# Mutations in a minibinder against a Bacteroidota sulfurtransferase

The binder covered a set of strands and neighboring loops on its target, a rhodanese-related sulfurtransferase from Bacteroidota. This surface combined aromatic and aliphatic side chains with glutamates and lysines. Every structure was computed, and every statement about binding came from a prediction of the interface, with nothing measured.

Target sequence: MEIIKWLENWFSSHCNGDWEHENPLIIQSTSNPGWSIIINLSETYLQDLNIEYFLIETSETEWYGYSIKNEQFKAAGDPTKLHFLLELFKKIVEDNS

Starting binder, 63 residues: EEVMNMTPEEVIAEGKRLQEAFGGSNSKYAALLDLIDLDNYDASHSIKFYVLQKIVAELRKQQ

Predicted starting complex, target first:
Amino acid sequence: MEIIKWLENWFSSHCNGDWEHENPLIIQSTSNPGWSIIINLSETYLQDLNIEYFLIETSETEWYGYSIKNEQFKAAGDPTKLHFLLELFKKIVEDNS
Amino acid sequence: EEVMNMTPEEVIAEGKRLQEAFGGSNSKYAALLDLIDLDNYDASHSIKFYVLQKIVAELRKQQ
């Protein structure tokens, strides 16, 4: 999948023997059900970026949210939103490079 | 409900308490609450504040 390869490249480009120990990238399922994503941004070009939270729920099965604060991209969404949320992160990276 | 009668300051304080109480939970409302910066929260955005009230109300039901 192109987005997964992009994410791999983004993560590996920041690995230096230390950064990856302090800056885990976490994707996990949630019980509602859904997805939760945490991407640490310390020592990246995005470390000073702040994006006020955005949350939308058009139904109990159609929802997502994200924010950037405290050097972290955080996102959550319904079970169909994993690809979309990763594409959203990619767009944020590209728009701020 | 009772959250809708709380002042913005009360809702924000309750939100901070719930962030700590549900830290590490894998539930939707806990994950959504974690996205919100309550230390610098601007309650004048009425739609966003209503969403916060809903999240707080749902998490209080789970306690």

In the starting model, binder helix 2 lay across target W63, G65, Y66 and K74, while helix 3 followed target E52 through E57. A binder loop reached target T30 and S31. Each round mutated the current lead, the best design up to that point.

## Round 1: D37->Y

The modeled complex suggested that D37->Y loosened binding relative to the starting design. Binder loop residue D37 had rested against target K69, and the variant could not be placed reliably. Replacing a small acid with a bulky ring may have cost a favorable charge near that lysine. The mutation was dropped.

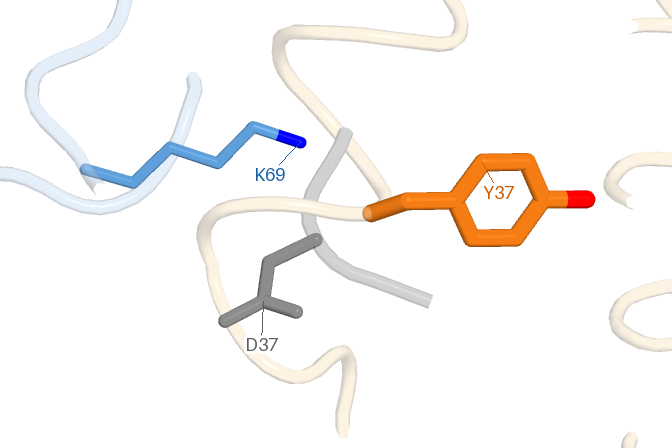
D37->Y laid onto the earlier pose near target K69, with the old side chain gray, the new one orange and target residues blue. These views use one predicted model apiece and draw its polar contacts as dashes; the discussion ignores those that don't recur across predictions.

## Round 2: K28->N

According to the model, K28->N weakened the interface. In helix 2, binder K28 had formed a salt bridge with target E57, packed against target N32 and W63, and hydrogen-bonded to N32 through its backbone. The variant's placement was uncertain, but asparagine was plausibly too short to engage both glutamate and tryptophan. Lysine was retained.

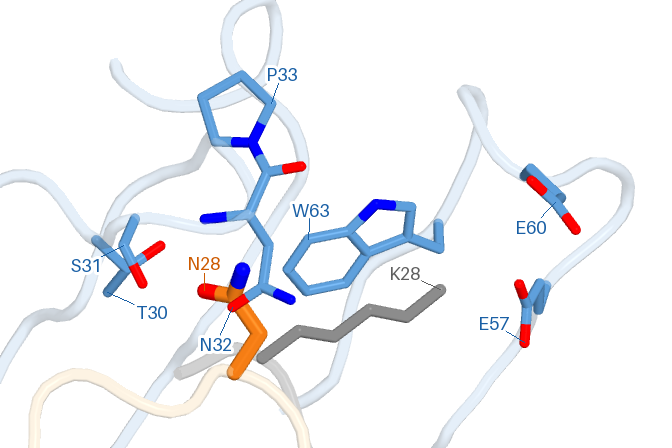
K28->N laid onto the earlier pose, with target N32, E57, E60 and W63.

## Round 3: L35->R and F49->I

The variant carrying L35->R and F49->I was predicted to associate less readily than the current lead and was set aside. Binder L35, in helix 2, had nestled against target G65, Y66, K74 and A75, whereas binder F49, in helix 3, only grazed target Y53. No dependable complex emerged. Arginine probably suited the leucine's close-packed site poorly, although the two mutations were not separated.

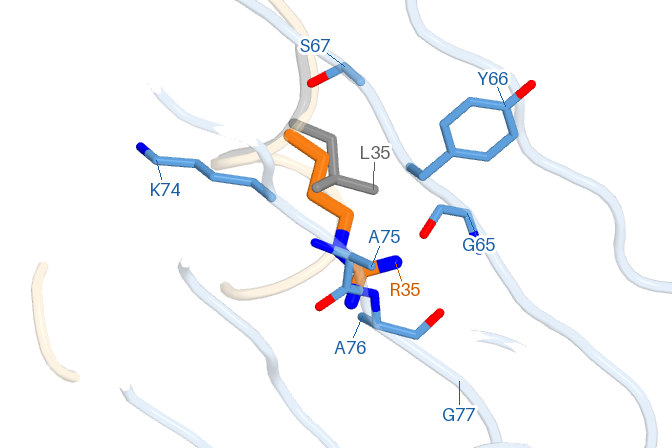
L35->R laid onto the earlier pose, among target G65, Y66, S67, K74 and A75.

## Round 4: K48->T

For K48->T, predicted binding was down. Binder K48, in helix 3, had made a salt bridge with target E52 and both packed against and hydrogen-bonded with target Y53. The model gave the variant no clear position. Short, branched threonine likely lacked the reach to lie along the tyrosine, and it was not kept.

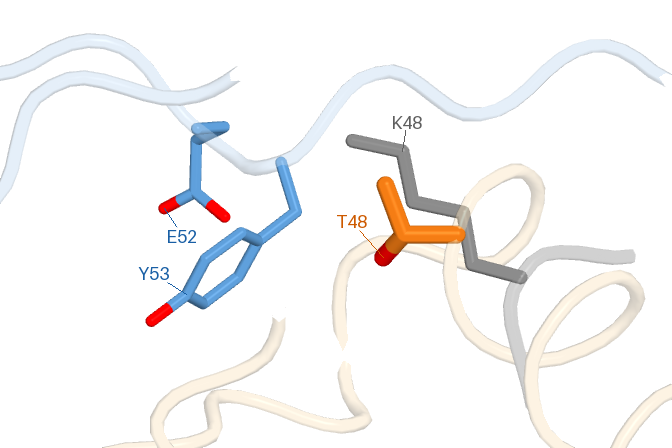
K48->T beside target E52 and Y53.

## Round 5: K28->G and F49->E

Together, K28->G and F49->E were computed to destabilize binding, leaving the current lead in place. Glycine removed the side chain that had spanned target E57 and W63, while glutamate added a charge near target Y53. Glycine also tends to loosen helices. Without a trustworthy pose, and with two mutations at once, the cause remained open.

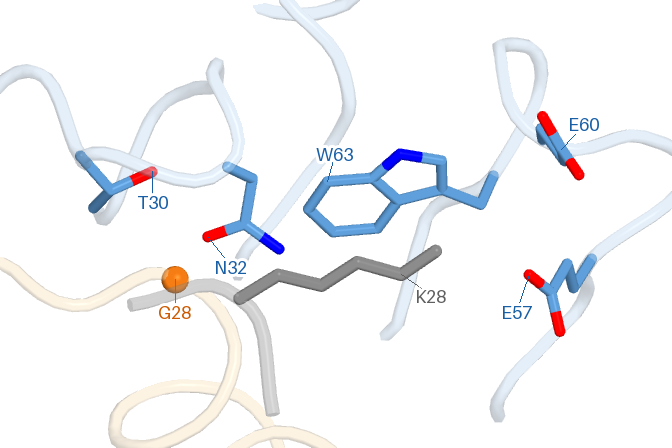
K28->G with target N32, E57, E60 and W63.

## Round 6: N26->S and K28->V

Modeling suggested that N26->S with K28->V loosened binding, and neither was carried forward. Binder loop residue N26 had touched target T30 and made backbone hydrogen bonds to target S31. The new contacts were unresolved. Serine could in principle preserve backbone bonds, whereas valine offered no polar group to target E57, making that a plausible but unisolated cause.

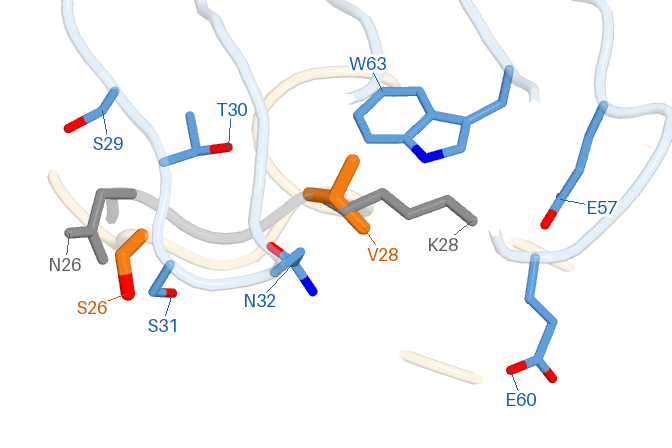
K28->V and N26->S laid onto the earlier pose, with target T30, S31, N32, E57 and W63.

## Round 7: Y29->Q

The model indicated that Y29->Q weakened the interface, so tyrosine stayed. Binder Y29, in helix 2, had only brushed target E57, and the variant could not be positioned with confidence. That faint contact did not explain the loss. The ring may have supported the binder's own fold.

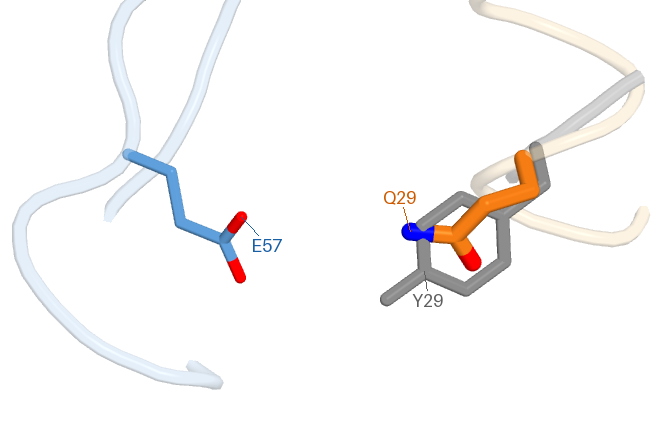
Y29->Q near target E57.

## Round 8: K28->H and K48->Y

With K28->H and K48->Y, the binder was expected to associate about as readily as the current lead, which was retained. Binder H28 hydrogen-bonded to target E57 and packed against target E57, E60 and W63, while binder Y48 lay against target Y53 and F54. Both lysines' salt bridges disappeared, as did the one between binder D34 and target K74. Ring packing and new contacts from binder S25, Y29 and A31 may have compensated.

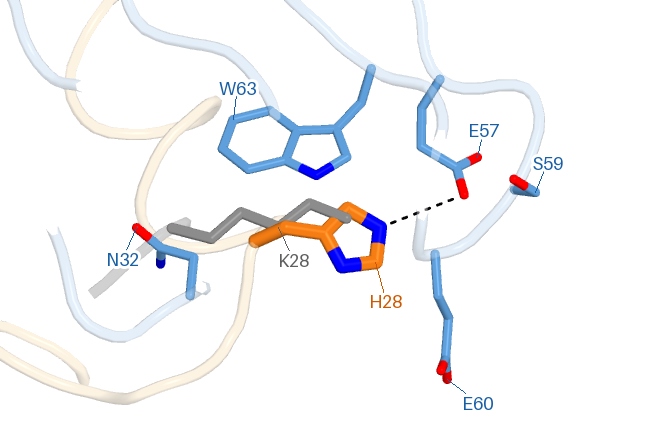
K28->H with target N32, E57, S59, E60 and W63.

## Round 9: N26->D and H45->N

The prediction for N26->D with H45->N was that binding went up, and both entered the current lead. Binder D26 gave up the asparagine's packing on target T30, instead lying against target S31 and hydrogen-bonding to it, with a backbone bond to target N32. Binder loop position 45 had no persistent target contact before or after. Elsewhere, binder Y29 and K48 gained packing on target E57 and E52, respectively. The loop may have seated better, but neither mutation could be credited alone.

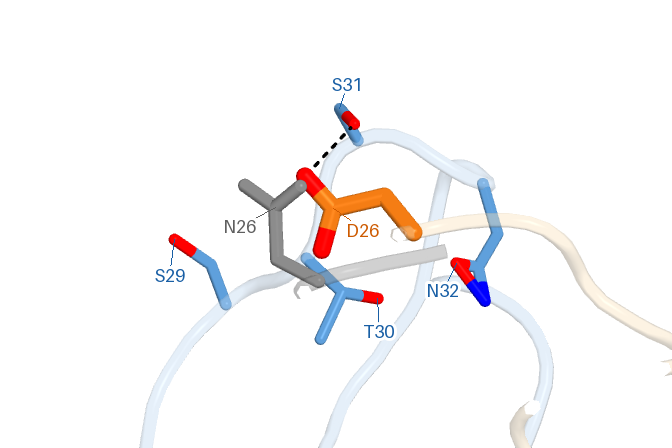
N26->D beside target S29, T30, S31 and N32.

## Round 10: G23->K

The computed verdict on G23->K was strongly stabilizing for binding, and this variant became the current lead. Neither residue at this binder loop position held a steady target contact, so direct contacts did not explain the gain. Elsewhere, binder K28 gained packing on target E57 and a hydrogen bond to the backbone of target S59, while binder D34 lost its bonds to target K69 and K74. Lysine may have restrained the loop or complemented the target's overall negative charge.

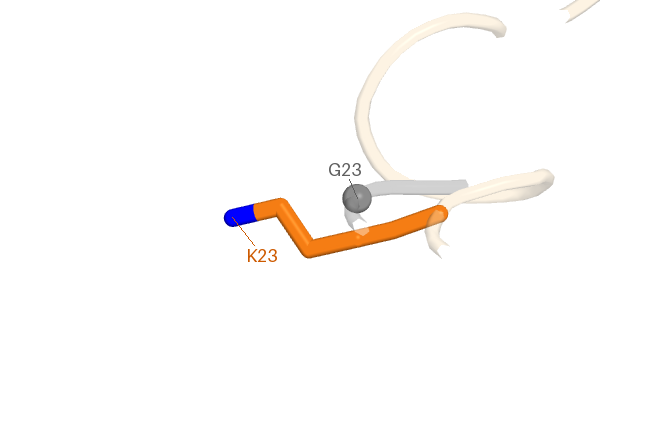
G23->K, with no target residue close enough to be drawn.

## Round 11: S46->A

The model suggested that S46->A greatly loosened binding. Binder S46, in helix 3, had no lasting contact with the target, and the variant lacked a reliable pose, leaving the loss unexplained by contacts. Serine near the start of a helix can cap exposed backbone groups, a role alanine cannot fill. Serine was kept.

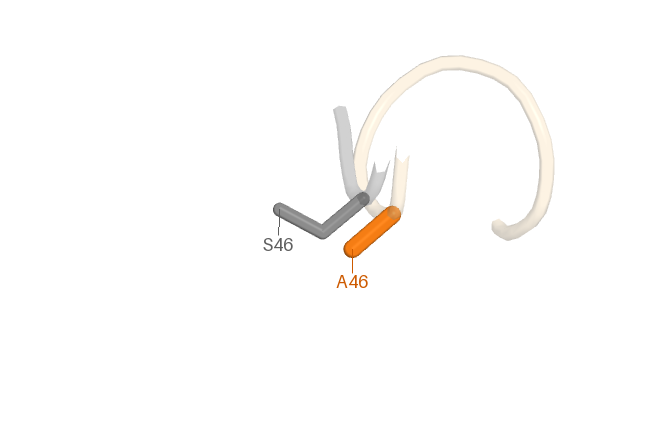
S46->A, with no target residue within drawing distance.

## Round 12: V51->Q

In the model, V51->Q strengthened the interface, and it joined the current lead. Binder V51, in helix 3, had packed against target L55. Glutamine preserved that packing and added a hydrogen bond to the same residue's backbone, suggesting that its longer, amide-tipped side chain suited an exposed strand. Binder D34 also regained its salt bridge with target K74, while binder L35 traded packing on target L55 and A75 for target Y66.

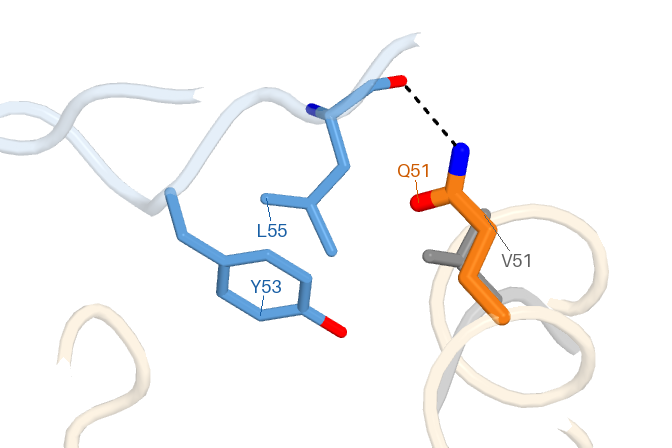
V51->Q beside target Y53 and L55.

## Round 13: L35->I

The L35->I variant was predicted to associate less readily than the current lead and was discarded. Isoleucine kept the backbone hydrogen bond to target S67 and added packing on target L55, S67 and A75, but lost target K74. Binder Q51 also stopped packing on target L55. Branching nearer the backbone may have shifted the fit, outweighing the wider contact.

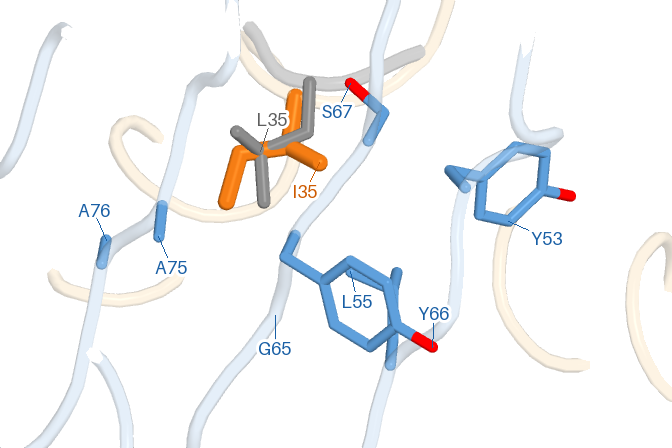
L35->I among target L55, G65, Y66, S67 and A75.

## Round 14: A31->Y and I36->D

For A31->Y with I36->D, predicted binding was sharply down, and both were dropped. Binder A31, in helix 2, had scarcely reached target A76. Binder loop residue I36 had packed against target Y53 and made a backbone hydrogen bond to target K69. No credible arrangement was found for the variant. Crowding by tyrosine, a charge replacing nonpolar packing, or both could have been responsible.

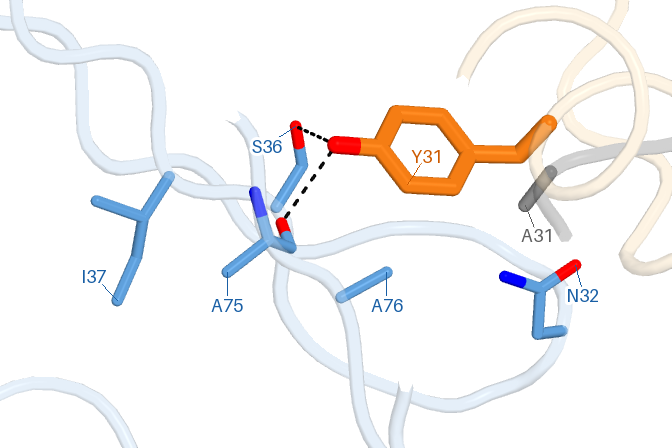
A31->Y with target N32, S36, I37, A75 and A76.

## Round 15: D26->S and K54->H

The pair D26->S and K54->H was computed to be roughly neutral for binding and was not adopted. Binder S26 still packed against target S31 and added a backbone hydrogen bond to target N32. In helix 3, binder H54 only skimmed target E57, where lysine had formed a salt bridge. The effects may have offset each other, or both may have been small.

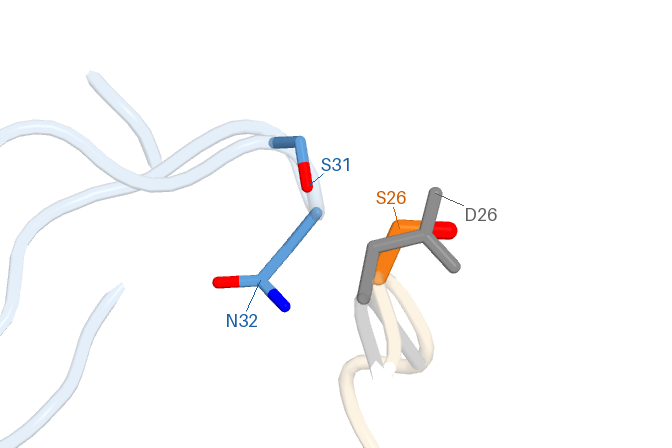
D26->S beside target S31 and N32.

## Round 16: S27->T and K48->R

The modeled complex suggested that S27->T with K48->R left binding essentially unchanged, and the current lead stood. Binder loop position 27 made only glancing contact with target N32 in either form. Binder R48 reproduced the lysine's packing on target E52 and Y53 and its hydrogen bonds with the latter, consistent with one long, basic side chain replacing another.

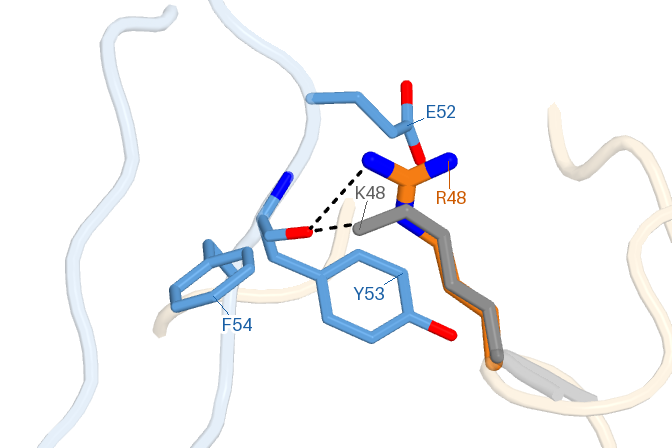
K48->R with target E52, Y53 and F54.

## Final design and target preferences

The best design was the round 12 variant, carrying G23->K, N26->D, H45->N and V51->Q. It had a confidently modeled interface and was predicted to bind far better than the start.

Final binder sequence: EEVMNMTPEEVIAEGKRLQEAFKGSDSKYAALLDLIDLDNYDASNSIKFYQLQKIVAELRKQQ

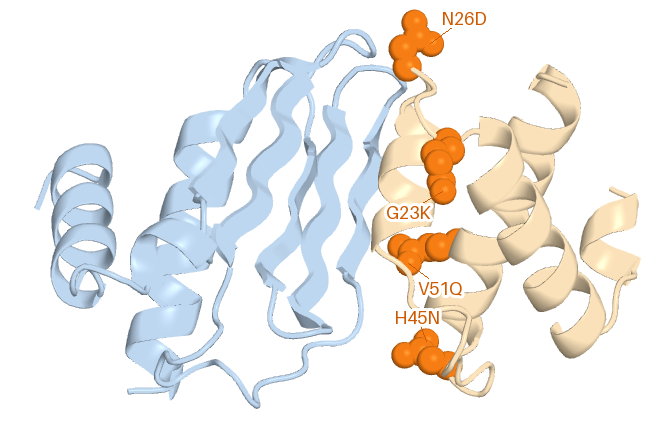
The final complex, with the target pale blue, the binder pale orange and side chains that differ from the start as orange spheres.

The predictions favored a nonpolar center, with binder L32 against target L55 and W63, binder L35 over target G65 and Y66, and binder I36 and Y41 against target Y53. Around it, binder K28, Y29 and K54 engaged target E57, binder D34 paired with target K74, and binder Q51 reached the backbone of target L55.

Binder position 28 appeared to need a polar side chain able to span target E57 and W63, and binder position 48 one large enough to lie along target Y53. Lysine served at both, while histidine at 28 and tyrosine or arginine at 48 were tolerated within paired mutations. The predictions also favored binder D26 and N45 as a pair, and binder K23 and S46 despite their lack of steady target contacts. They argued against short side chains at binder positions 28 and 48, against Y29->Q, L35->I, D37->Y and especially S46->A, and against the combinations that put a charge at binder position 35 or 36.